# Fitting a Two-Helix Minibinder to a RelE/ParE Family Toxin

We start with a minibinder of 63 residues, two helices joined by a loop, that has no settled position on its target. That target is a RelE/ParE family toxin from a type II toxin-antitoxin system of Mucilaginibacter.

Here is the target: MEYTVIFSARAVETYDLLFEQILARWGAKKAADFEARVYSLVDIIQQTPLIYQALTQDESLRRCVVHANCSFLYEVKGRNIEIHFFWDNRQEPLL

And here is the starting design: QPTPEESIQSYQDFLAEMQEGIEAVEEDEEESEELRERKIEGYREAYEIALSRLESFLARLAQ

Here is the predicted structure of the unmutated complex.
Amino acid sequence: MEYTVIFSARAVETYDLLFEQILARWGAKKAADFEARVYSLVDIIQQTPLIYQALTQDESLRRCVVHANCSFLYEVKGRNIEIHFFWDNRQEPLL
Amino acid sequence: QPTPEESIQSYQDFLAEMQEGIEAVEEDEEESEELRERKIEGYREAYEIALSRLESFLARLAQ
């Protein structure tokens, strides 16, 4: 069971924007911690694609909460895991 | 286990969150116009993806 993780161009862009905001606001250590956590979560998803909450039951479209105020939307399509978009989720209670 | 109505609400909540993100970006004058447009395009794509899935869900419920 090998899954290929694909970051869309939009996912790369939105990740970069969040990384830069974290770096500017909280400094390099927090930005590095954020990056490490994203890599760790992507590795988990690659091994166990359905581990995080679907938007609804039986849907491939899923949401992963990253450290602090970030989430990303991903989708399991056959053997591909497509990461679509990172966003700031300050409005939702993550804690 | 969520009811169909709870599932629809979860989609609608996500769609609203994406729309709120667009509105917040549109009001943020400290970012360049190019960066605002890139953020907005991301929210729009996520909105369209989720809307398409809600429409498919509703179609399956009608069957």
């Amino acid at each position: 069971m090998e899954y290929t993780v694909i970051f869309s161009a939009r996912a790369v862009e939105t990740y970069d924007l969040l990384f830069e905001q974290i770096l500017a606001r909280w400094g390099a250590k927090k930005a590095a911690d954020f990056e490490a956590r994203v890599y760790s979560l992507v590795d988990i998803i690659q091994q166990t694609p359905l581990i995080y909450q679907a938007l609804t039951q039986d849907e491939s479209l899923r949401r992963c909460v990253v450290h602090a105020n970030c989430s990303f939307l991903y989708e399991v399509k056959g053997r591909n895991i497509e990461i679509h978009f990172f966003w700031d989720n300050r409005q939702e209670p993550l804690l | 286990q969520p009811t169909p109505e709870e599932s629809i609400q979860s989609y609608q909540d996500f769609l609203a969150e994406m729309q709120e993100g667009i509105e917040a970006v549109e009001e943020d004058e400290e970012e360049s116009e190019e960066l605002r447009e890139r953020k907005i395009e991301g929210y729009r794509e996520a909105y369209e993806i989720a809307l398409s899935r809600l429409e498919s869900f509703l179609a399956r419920l009608a069957q």

Every structure and outcome we discuss is computed, and none has been checked by experiment. Each candidate is made from the best design so far, the incumbent, and compared with it. Mutations are always in the binder, and I will say when a residue belongs to the target.

## Serine 10 to leucine, tyrosine 11 to tryptophan

Predicted affinity is lower for this first candidate. Both mutations add hydrophobic bulk to the first helix, but neither design is placed reliably enough for contacts to explain the loss. We keep the starting design.

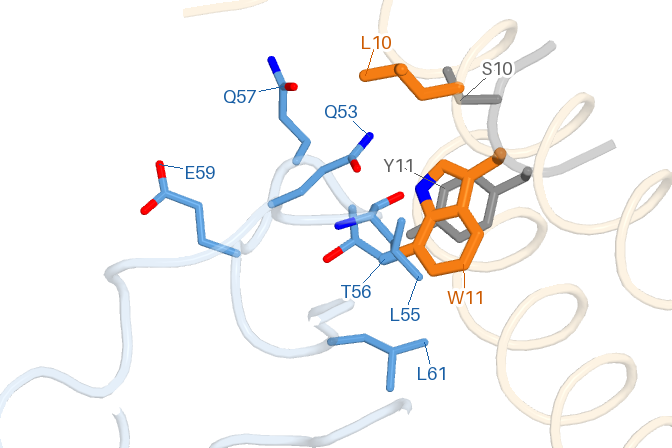
Serine 10 to leucine and tyrosine 11 to tryptophan, with old side chains gray, new ones orange, and target residues, including Leu55, Thr56 and Gln57, blue. Dashes in these pictures mark polar contacts in a single prediction; the discussion ignores those that don't recur across predictions.

## Phenylalanine 14 to leucine, tyrosine 43 to arginine

This pair is predicted to be harmful. Each helix gives up an aromatic ring, and the second gains a positive charge. Losing broad, buriable surfaces could matter, though with the binder still unplaced that is a guess. The incumbent stays.

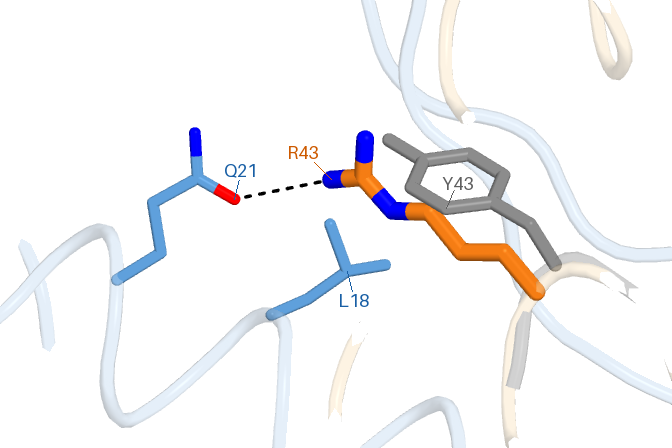
Tyrosine 43 to arginine, with the old binder laid onto the new pose and target Leu18 and Gln21 drawn.

## Glutamate 17 to lysine, arginine 38 to lysine

The two lysines lower predicted affinity. One reverses a charge on the first helix, while the other preserves a charge on the second. Again we have no trustworthy arrangement to interpret, and neither mutation is kept.

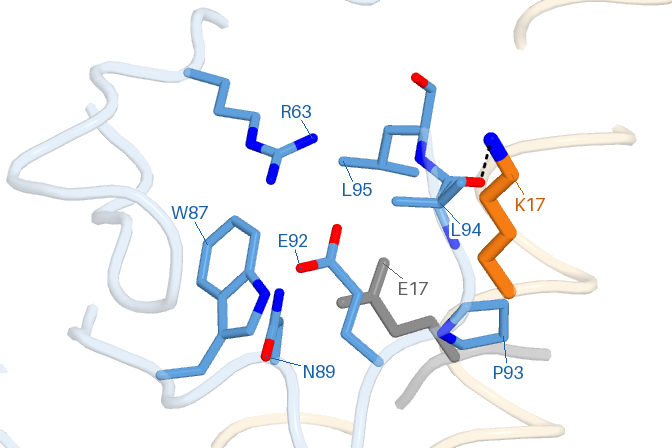
Glutamate 17 to lysine, with target residues including Arg63, Trp87 and Glu92.

## Proline 2 to glutamine, leucine 35 to valine

Here predicted affinity is much higher, and the candidate becomes the incumbent. The binder now takes a definite position. Gln2, in the opening loop, hydrogen bonds to the backbone of target Gln57, and Val35, on the second helix, rests against target Leu17.

Glutamine can donate a hydrogen bond where proline cannot, and valine offers a compact nonpolar partner for a leucine. Either could contribute, but they arrive together, so we cannot divide the credit.

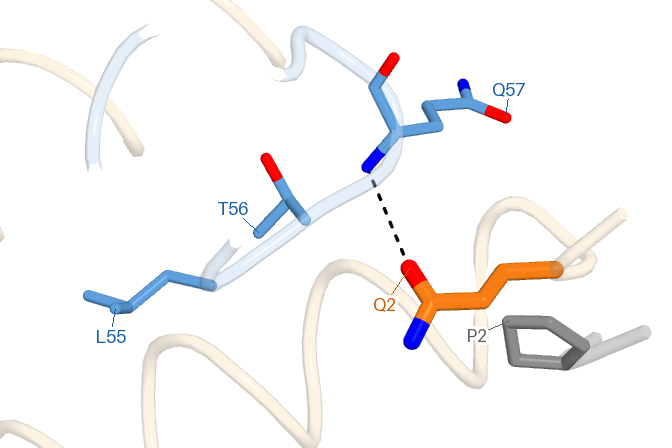
Proline 2 to glutamine, with target Leu55, Thr56 and Gln57.

## Serine 10 to asparagine, aspartate 28 to asparagine

These mutations are predicted to be harmless, with no real gain. Position 10 only grazes target Leu55 in either form. In the connecting loop, neutralizing Asp28 removes a salt bridge to target Arg90. Elsewhere, Glu31 loses its bridge to target Arg25 while Glu17 settles against target Trp87, which may partly compensate. The incumbent is unchanged.

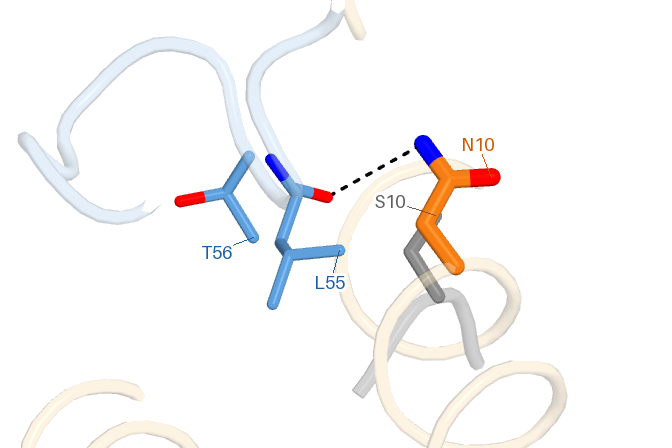
Serine 10 to asparagine, with target Leu55 and Thr56.

## Glutamate 41 to alanine, alanine 46 to glycine

Trimming these two residues is predicted to be advantageous, and both mutations carry forward. On the second helix, Ala41 lies against target Arg10, which the glutamate hardly reached. Gly46 only brushes target Leu73 and Phe85, whereas the alanine sat against that phenylalanine.

Other contacts shift too. Glu31 gains a hydrogen bond to target Gln21 and Arg38 meets target Leu17, while Tyr43 and Arg53 lose their packing with target Phe85 and Leu61, respectively. Glycine usually costs helix stability, so I infer that the smaller residues may repay that cost by letting the helix seat differently.

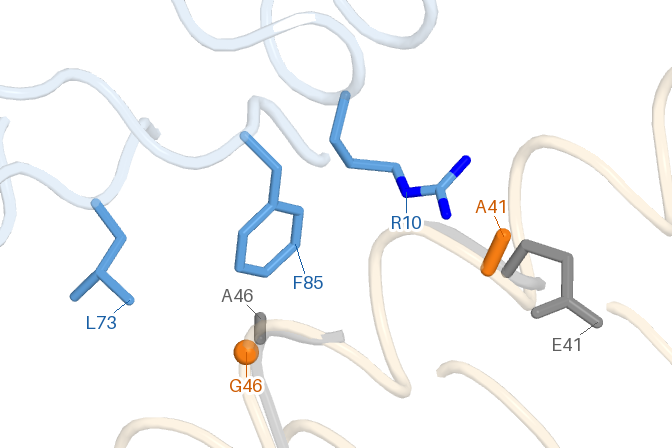
Glutamate 41 to alanine and alanine 46 to glycine, with target Arg10, Leu73 and Phe85.

## Serine 7 to alanine, phenylalanine 14 to tyrosine, alanine 41 to leucine

Predicted affinity is far lower, and we discard all three. On the first helix, Ala7 loses the serine's contact with target Thr56. Tyr14 keeps the phenylalanine's partners, target Leu55, Leu73 and Trp87, but brings a hydroxyl to that hydrophobic patch. Leu41, although larger than alanine, scarcely meets target Arg10.

Gln2 also slips off target Thr56, and Glu31 loses its bond to target Gln21. A poorly accommodated hydroxyl and excess bulk at 41 are both plausible causes, but neither is tested alone.

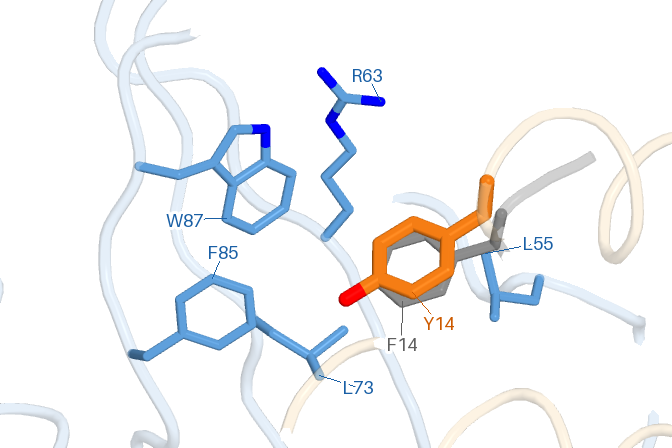
Phenylalanine 14 to tyrosine, with target residues including Leu55, Leu73 and Trp87.

## Glutamine 1 to asparagine, serine 7 to threonine

This pair is predicted to be tolerated, leaving the incumbent in place. The shorter Asn1 gives up a hydrogen bond and most of its contact with target Gln57, while Thr7 sits against target Thr56 as serine does. Either the terminal bond matters little or the threonine offsets its loss.

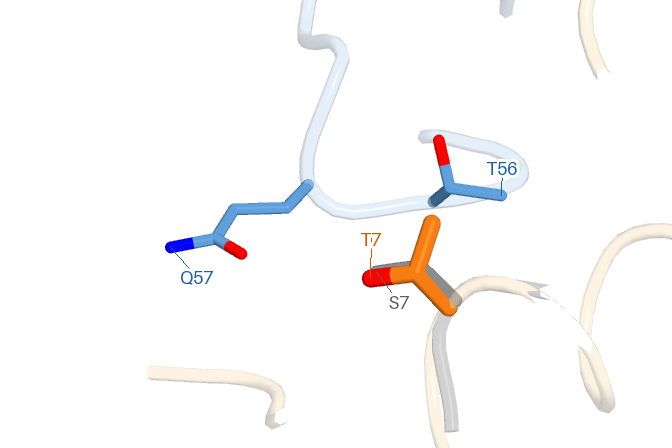
Serine 7 to threonine, with target Thr56 and Gln57.

## Tyrosine 11 to leucine, tyrosine 43 to phenylalanine

Predicted affinity is about the same, so neither mutation is adopted here. Leu11 still covers target Thr56. Phe43 stays against target Trp87 but, lacking a hydroxyl, drops the hydrogen bond to the backbone of target Asp88.

Meanwhile Ser7 and Ser10 gain bonds to the target backbone at Gln57 and Leu55, Glu17 meets target Trp87, and Gln2 loses packing with target Thr56 and Gln57. The gains and losses may roughly cancel.

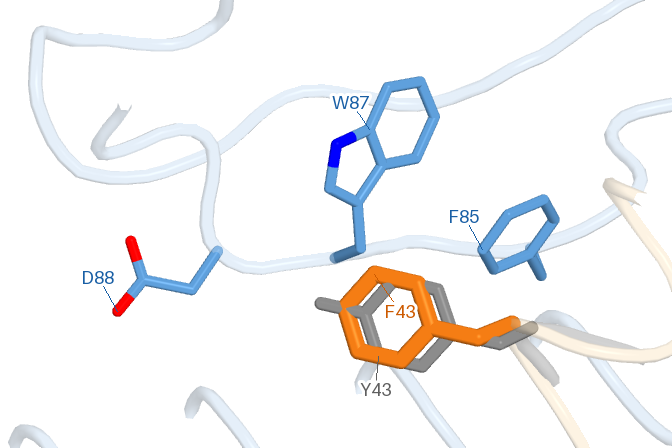
Tyrosine 43 to phenylalanine, with target Phe85, Trp87 and Asp88.

## Serine 7 to threonine, arginine 53 to lysine

Together these are predicted to be helpful, and we have a new incumbent. Thr7 maintains the contact with target Thr56. On the second helix, Arg53 forms salt bridges with target Glu59 and Glu75, whereas Lys53 pairs only with the latter.

Notice that a design can improve while losing a salt bridge. Threonine's earlier appearance in a neutral candidate points tentatively toward the lysine, but neither mutation is isolated, and the contacts do not explain the gain.

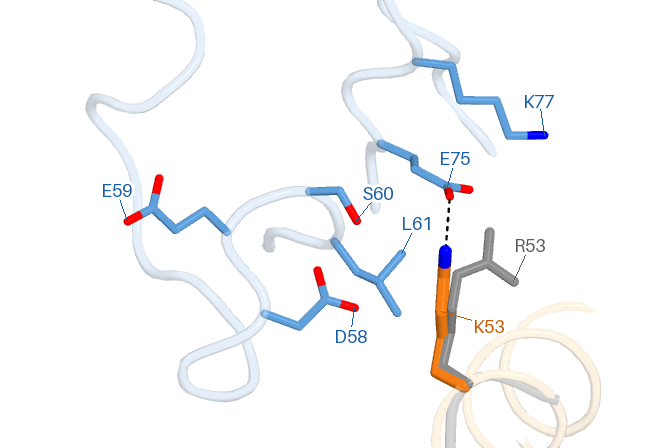
Arginine 53 to lysine, with target residues including Glu59, Leu61 and Glu75.

## Glycine 42 to alanine, glycine 46 to alanine

Adding these two methyl groups is predicted to be severely damaging. In the incumbent, Gly42 skims target Arg10, Thr14 and Phe85, and Gly46, a helical turn along, skims target Leu73 and Phe85. With both alanines, the binder loses its defined placement.

Probably this face of the helix passes too close to the target to accept both methyls. Because an earlier incumbent docks with Ala46, suspicion falls on position 42 or the combination. We keep the glycines.

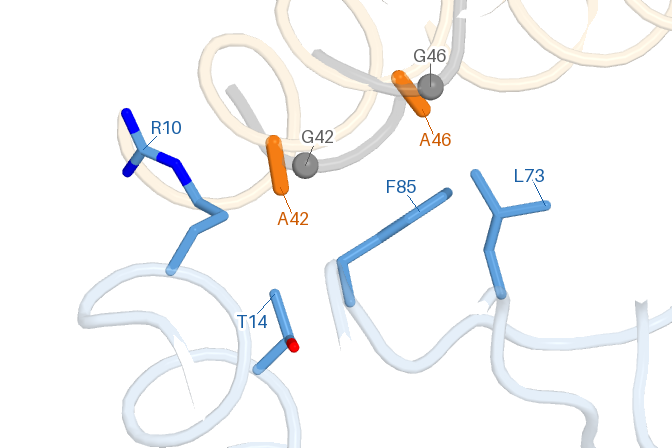
Glycine 42 to alanine and glycine 46 to alanine, with target Arg10, Thr14, Leu73 and Phe85.

## Glutamine 1 to asparagine, glutamine 2 to proline, phenylalanine 57 to histidine

This candidate has lower predicted affinity and is set aside. Asn1 loses an already faint contact with target Gln57. Pro2 still leans on that residue, but gives up Gln2's hydrogen bonds to it and the contact with target Thr56. On the second helix, His57 just reaches target Asp58, where the phenylalanine has no steady partner. The lost bonds are a likely explanation, though three things change at once.

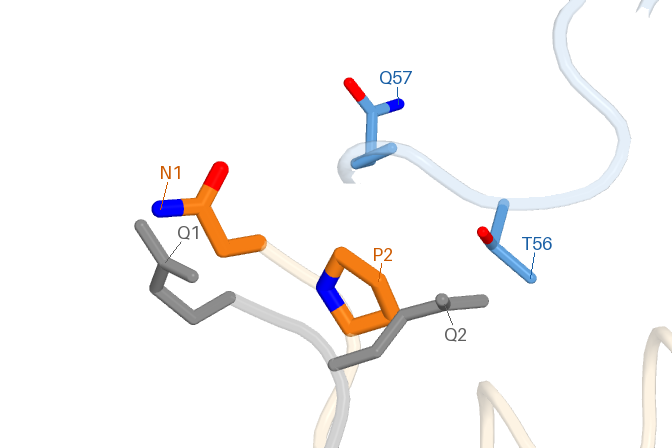
Glutamine 1 to asparagine and glutamine 2 to proline, with target Thr56 and Gln57.

## Aspartate 28 to glutamate, alanine 41 to lysine, tyrosine 43 to glutamate

The prediction is that these are very harmful, and the incumbent stands. Beforehand, Asp28 lightly touches target Gln91, Ala41 rests on target Arg10, and Tyr43 lies against target Phe85 and Trp87 while bonding to the backbone of target Asp88. Afterward, no reliable complex emerges.

Lysine beside an arginine invites repulsion, and a carboxylate is a poor substitute for a ring on an aromatic surface. Either could plausibly unseat the binder.

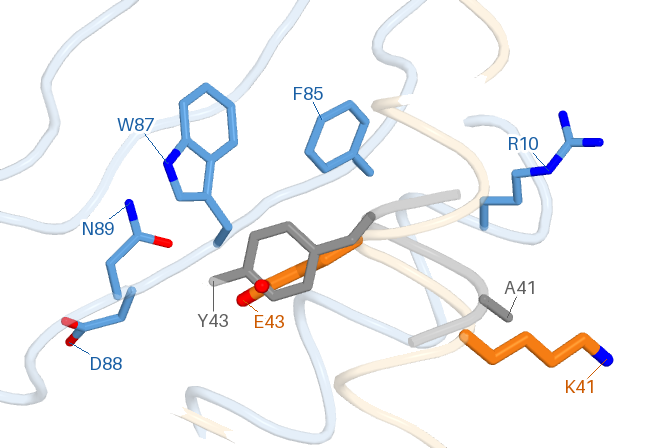
Alanine 41 to lysine and tyrosine 43 to glutamate, with target residues including Arg10, Phe85 and Trp87.

## Glutamine 1 to asparagine, tyrosine 43 to phenylalanine, glutamate 45 to aspartate

Predicted affinity is higher, and all three enter the incumbent. Position 1 remains in glancing contact with target Gln57. Phe43 holds on to target Phe85 and Trp87 without the tyrosine's hydrogen bond, suggesting that the ring is the useful part. Asp45 preserves both the packing and the salt bridge with target Arg10.

A shorter acid may make that bridge at less cost in flexibility. It is the only mutation here that we have not met before, but the background has changed too, so the credit stays with the trio.

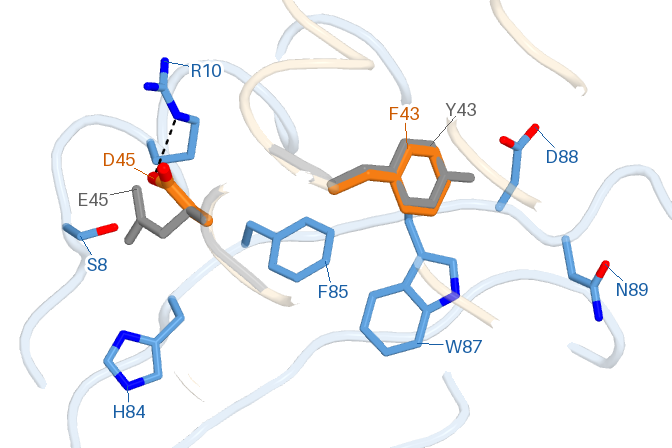
Tyrosine 43 to phenylalanine and glutamate 45 to aspartate, with target residues including Arg10, Phe85 and Trp87.

## Arginine 36 to lysine, lysine 39 to phenylalanine

We see essentially no change in predicted affinity, and keep the incumbent. Position 36 has no lasting target contact either way. Further along the second helix, Phe39 exchanges the lysine's hydrogen bond to target Gln21 for packing against target Leu17, Leu18 and Gln21. It looks like an even trade of polar for nonpolar contact.

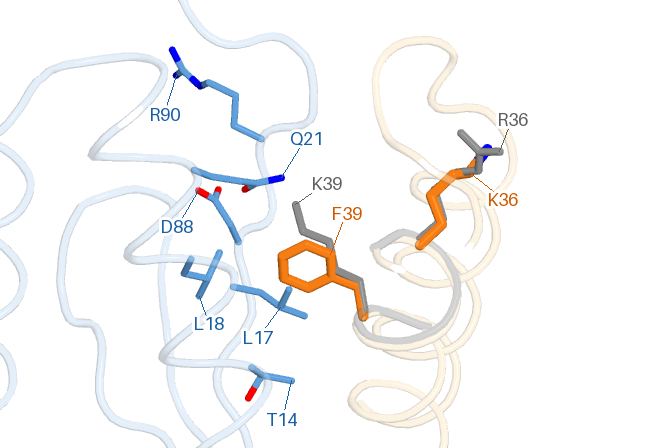
Arginine 36 to lysine and lysine 39 to phenylalanine, with target residues including Leu17, Leu18 and Gln21.

## Serine 10 to asparagine, aspartate 28 to asparagine, revisited

On the present incumbent, this pair is predicted to be damaging and is not retained. Ser10 brushes target Leu55 and Thr56, while Asn10 brushes only the leucine. Asn28 again forfeits the salt bridge to target Arg90, and Lys39 picks up contact with target Leu17.

The same mutations were neutral earlier, so their effect depends on the surrounding design. The bridge may matter more now, although the contacts do not tell us why.

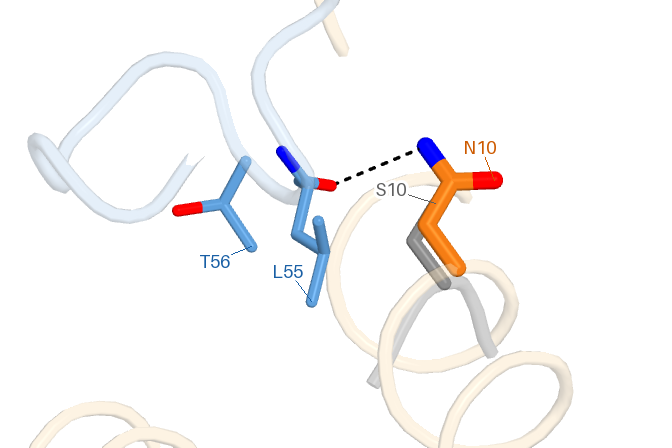
Serine 10 to asparagine, shown with target Leu55 and Thr56.

## Glutamine 2 to proline, aspartate 28 to asparagine

With these two, predicted affinity comes out lower, so the incumbent remains. Pro2 stays against target Gln57 but loses the hydrogen bond to its backbone, along with the contact to target Thr56. Asn28 turns the salt bridge with target Arg90 into a passing touch. Both loops surrender a polar attachment, and either loss could be responsible.

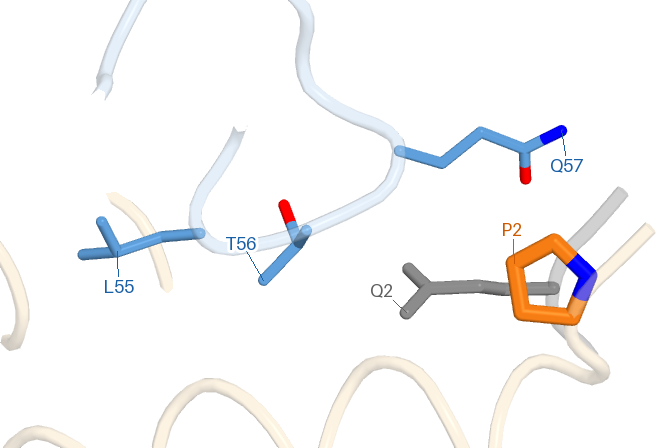
Glutamine 2 to proline, with target Leu55, Thr56 and Gln57.

## Glutamate 30 to serine, lysine 39 to phenylalanine

These mutations are predicted to be tolerated, without displacing the incumbent. Loop position 30 has no regular target partner before or after. Phe39 again abandons the hydrogen bond to target Gln21 and lies against target Leu17 and Leu18. A second neutral result, with a different companion mutation, suggests that position 39 accepts either chemistry.

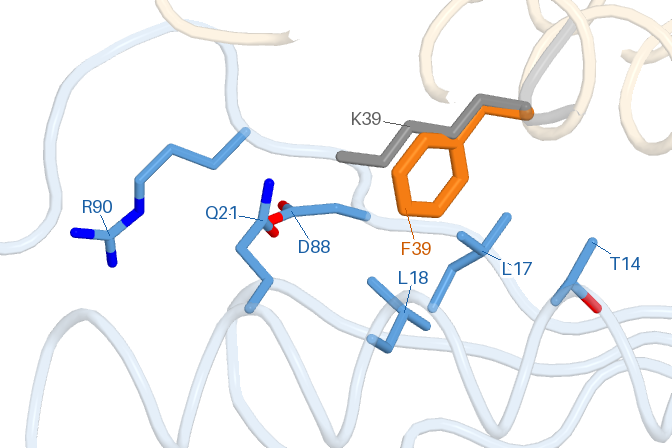
Lysine 39 to phenylalanine, with target residues including Leu17, Leu18 and Gln21.

## What this target wants from a binder

The best design overall is the incumbent carrying Asn1, Gln2, Thr7, Val35, Ala41, Phe43, Asp45, Gly46 and Lys53. Its predicted affinity is far higher than the starting design's, and its interface is modelled with confidence.

Here is its sequence: NQTPEETIQSYQDFLAEMQEGIEAVEEDEEESEEVRERKIAGFRDGYEIALSKLESFLARLAQ

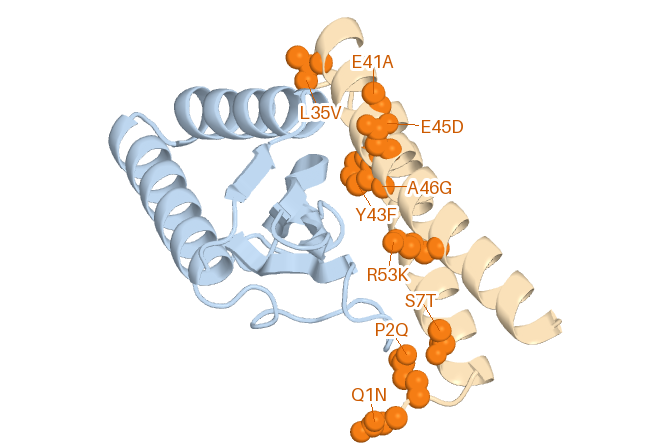
The whole final complex, with the target pale blue, the binder pale orange, and side chains that differ from the start as orange spheres.

The predictions favor a hydrophobic center. Phe14, Met18 and Phe43 together cover target Leu55, Leu73, Phe85 and Trp87. Ile49 extends that surface to target Leu61 and His84, and Val35 meets target Leu17. Where the second helix passes target Arg10 and Phe85, they favor very small residues: alanine at 41 and glycine at 42 and 46.

Around that center, the favored design matches charges. Glu17, Asp28 and Asp45 pair with target Arg63, Arg90 and Arg10, respectively, while Arg38 and Lys53 pair with target Glu13 and Glu75. Gln2, Thr7 and Tyr11 hold the target loop at Thr56 and Gln57 through packing and hydrogen bonds. Lys39 bonds to target Gln21, though phenylalanine appears to serve about as well.

Because the mutations come in groups, the warnings are inferences. The predictions argue against enlarging the glycine pair, putting a long side chain at 41, replacing the ring at 43 with a charge, or changing Phe14. They also favor keeping an acid at 28 and a hydrogen bond donor, rather than proline, at 2.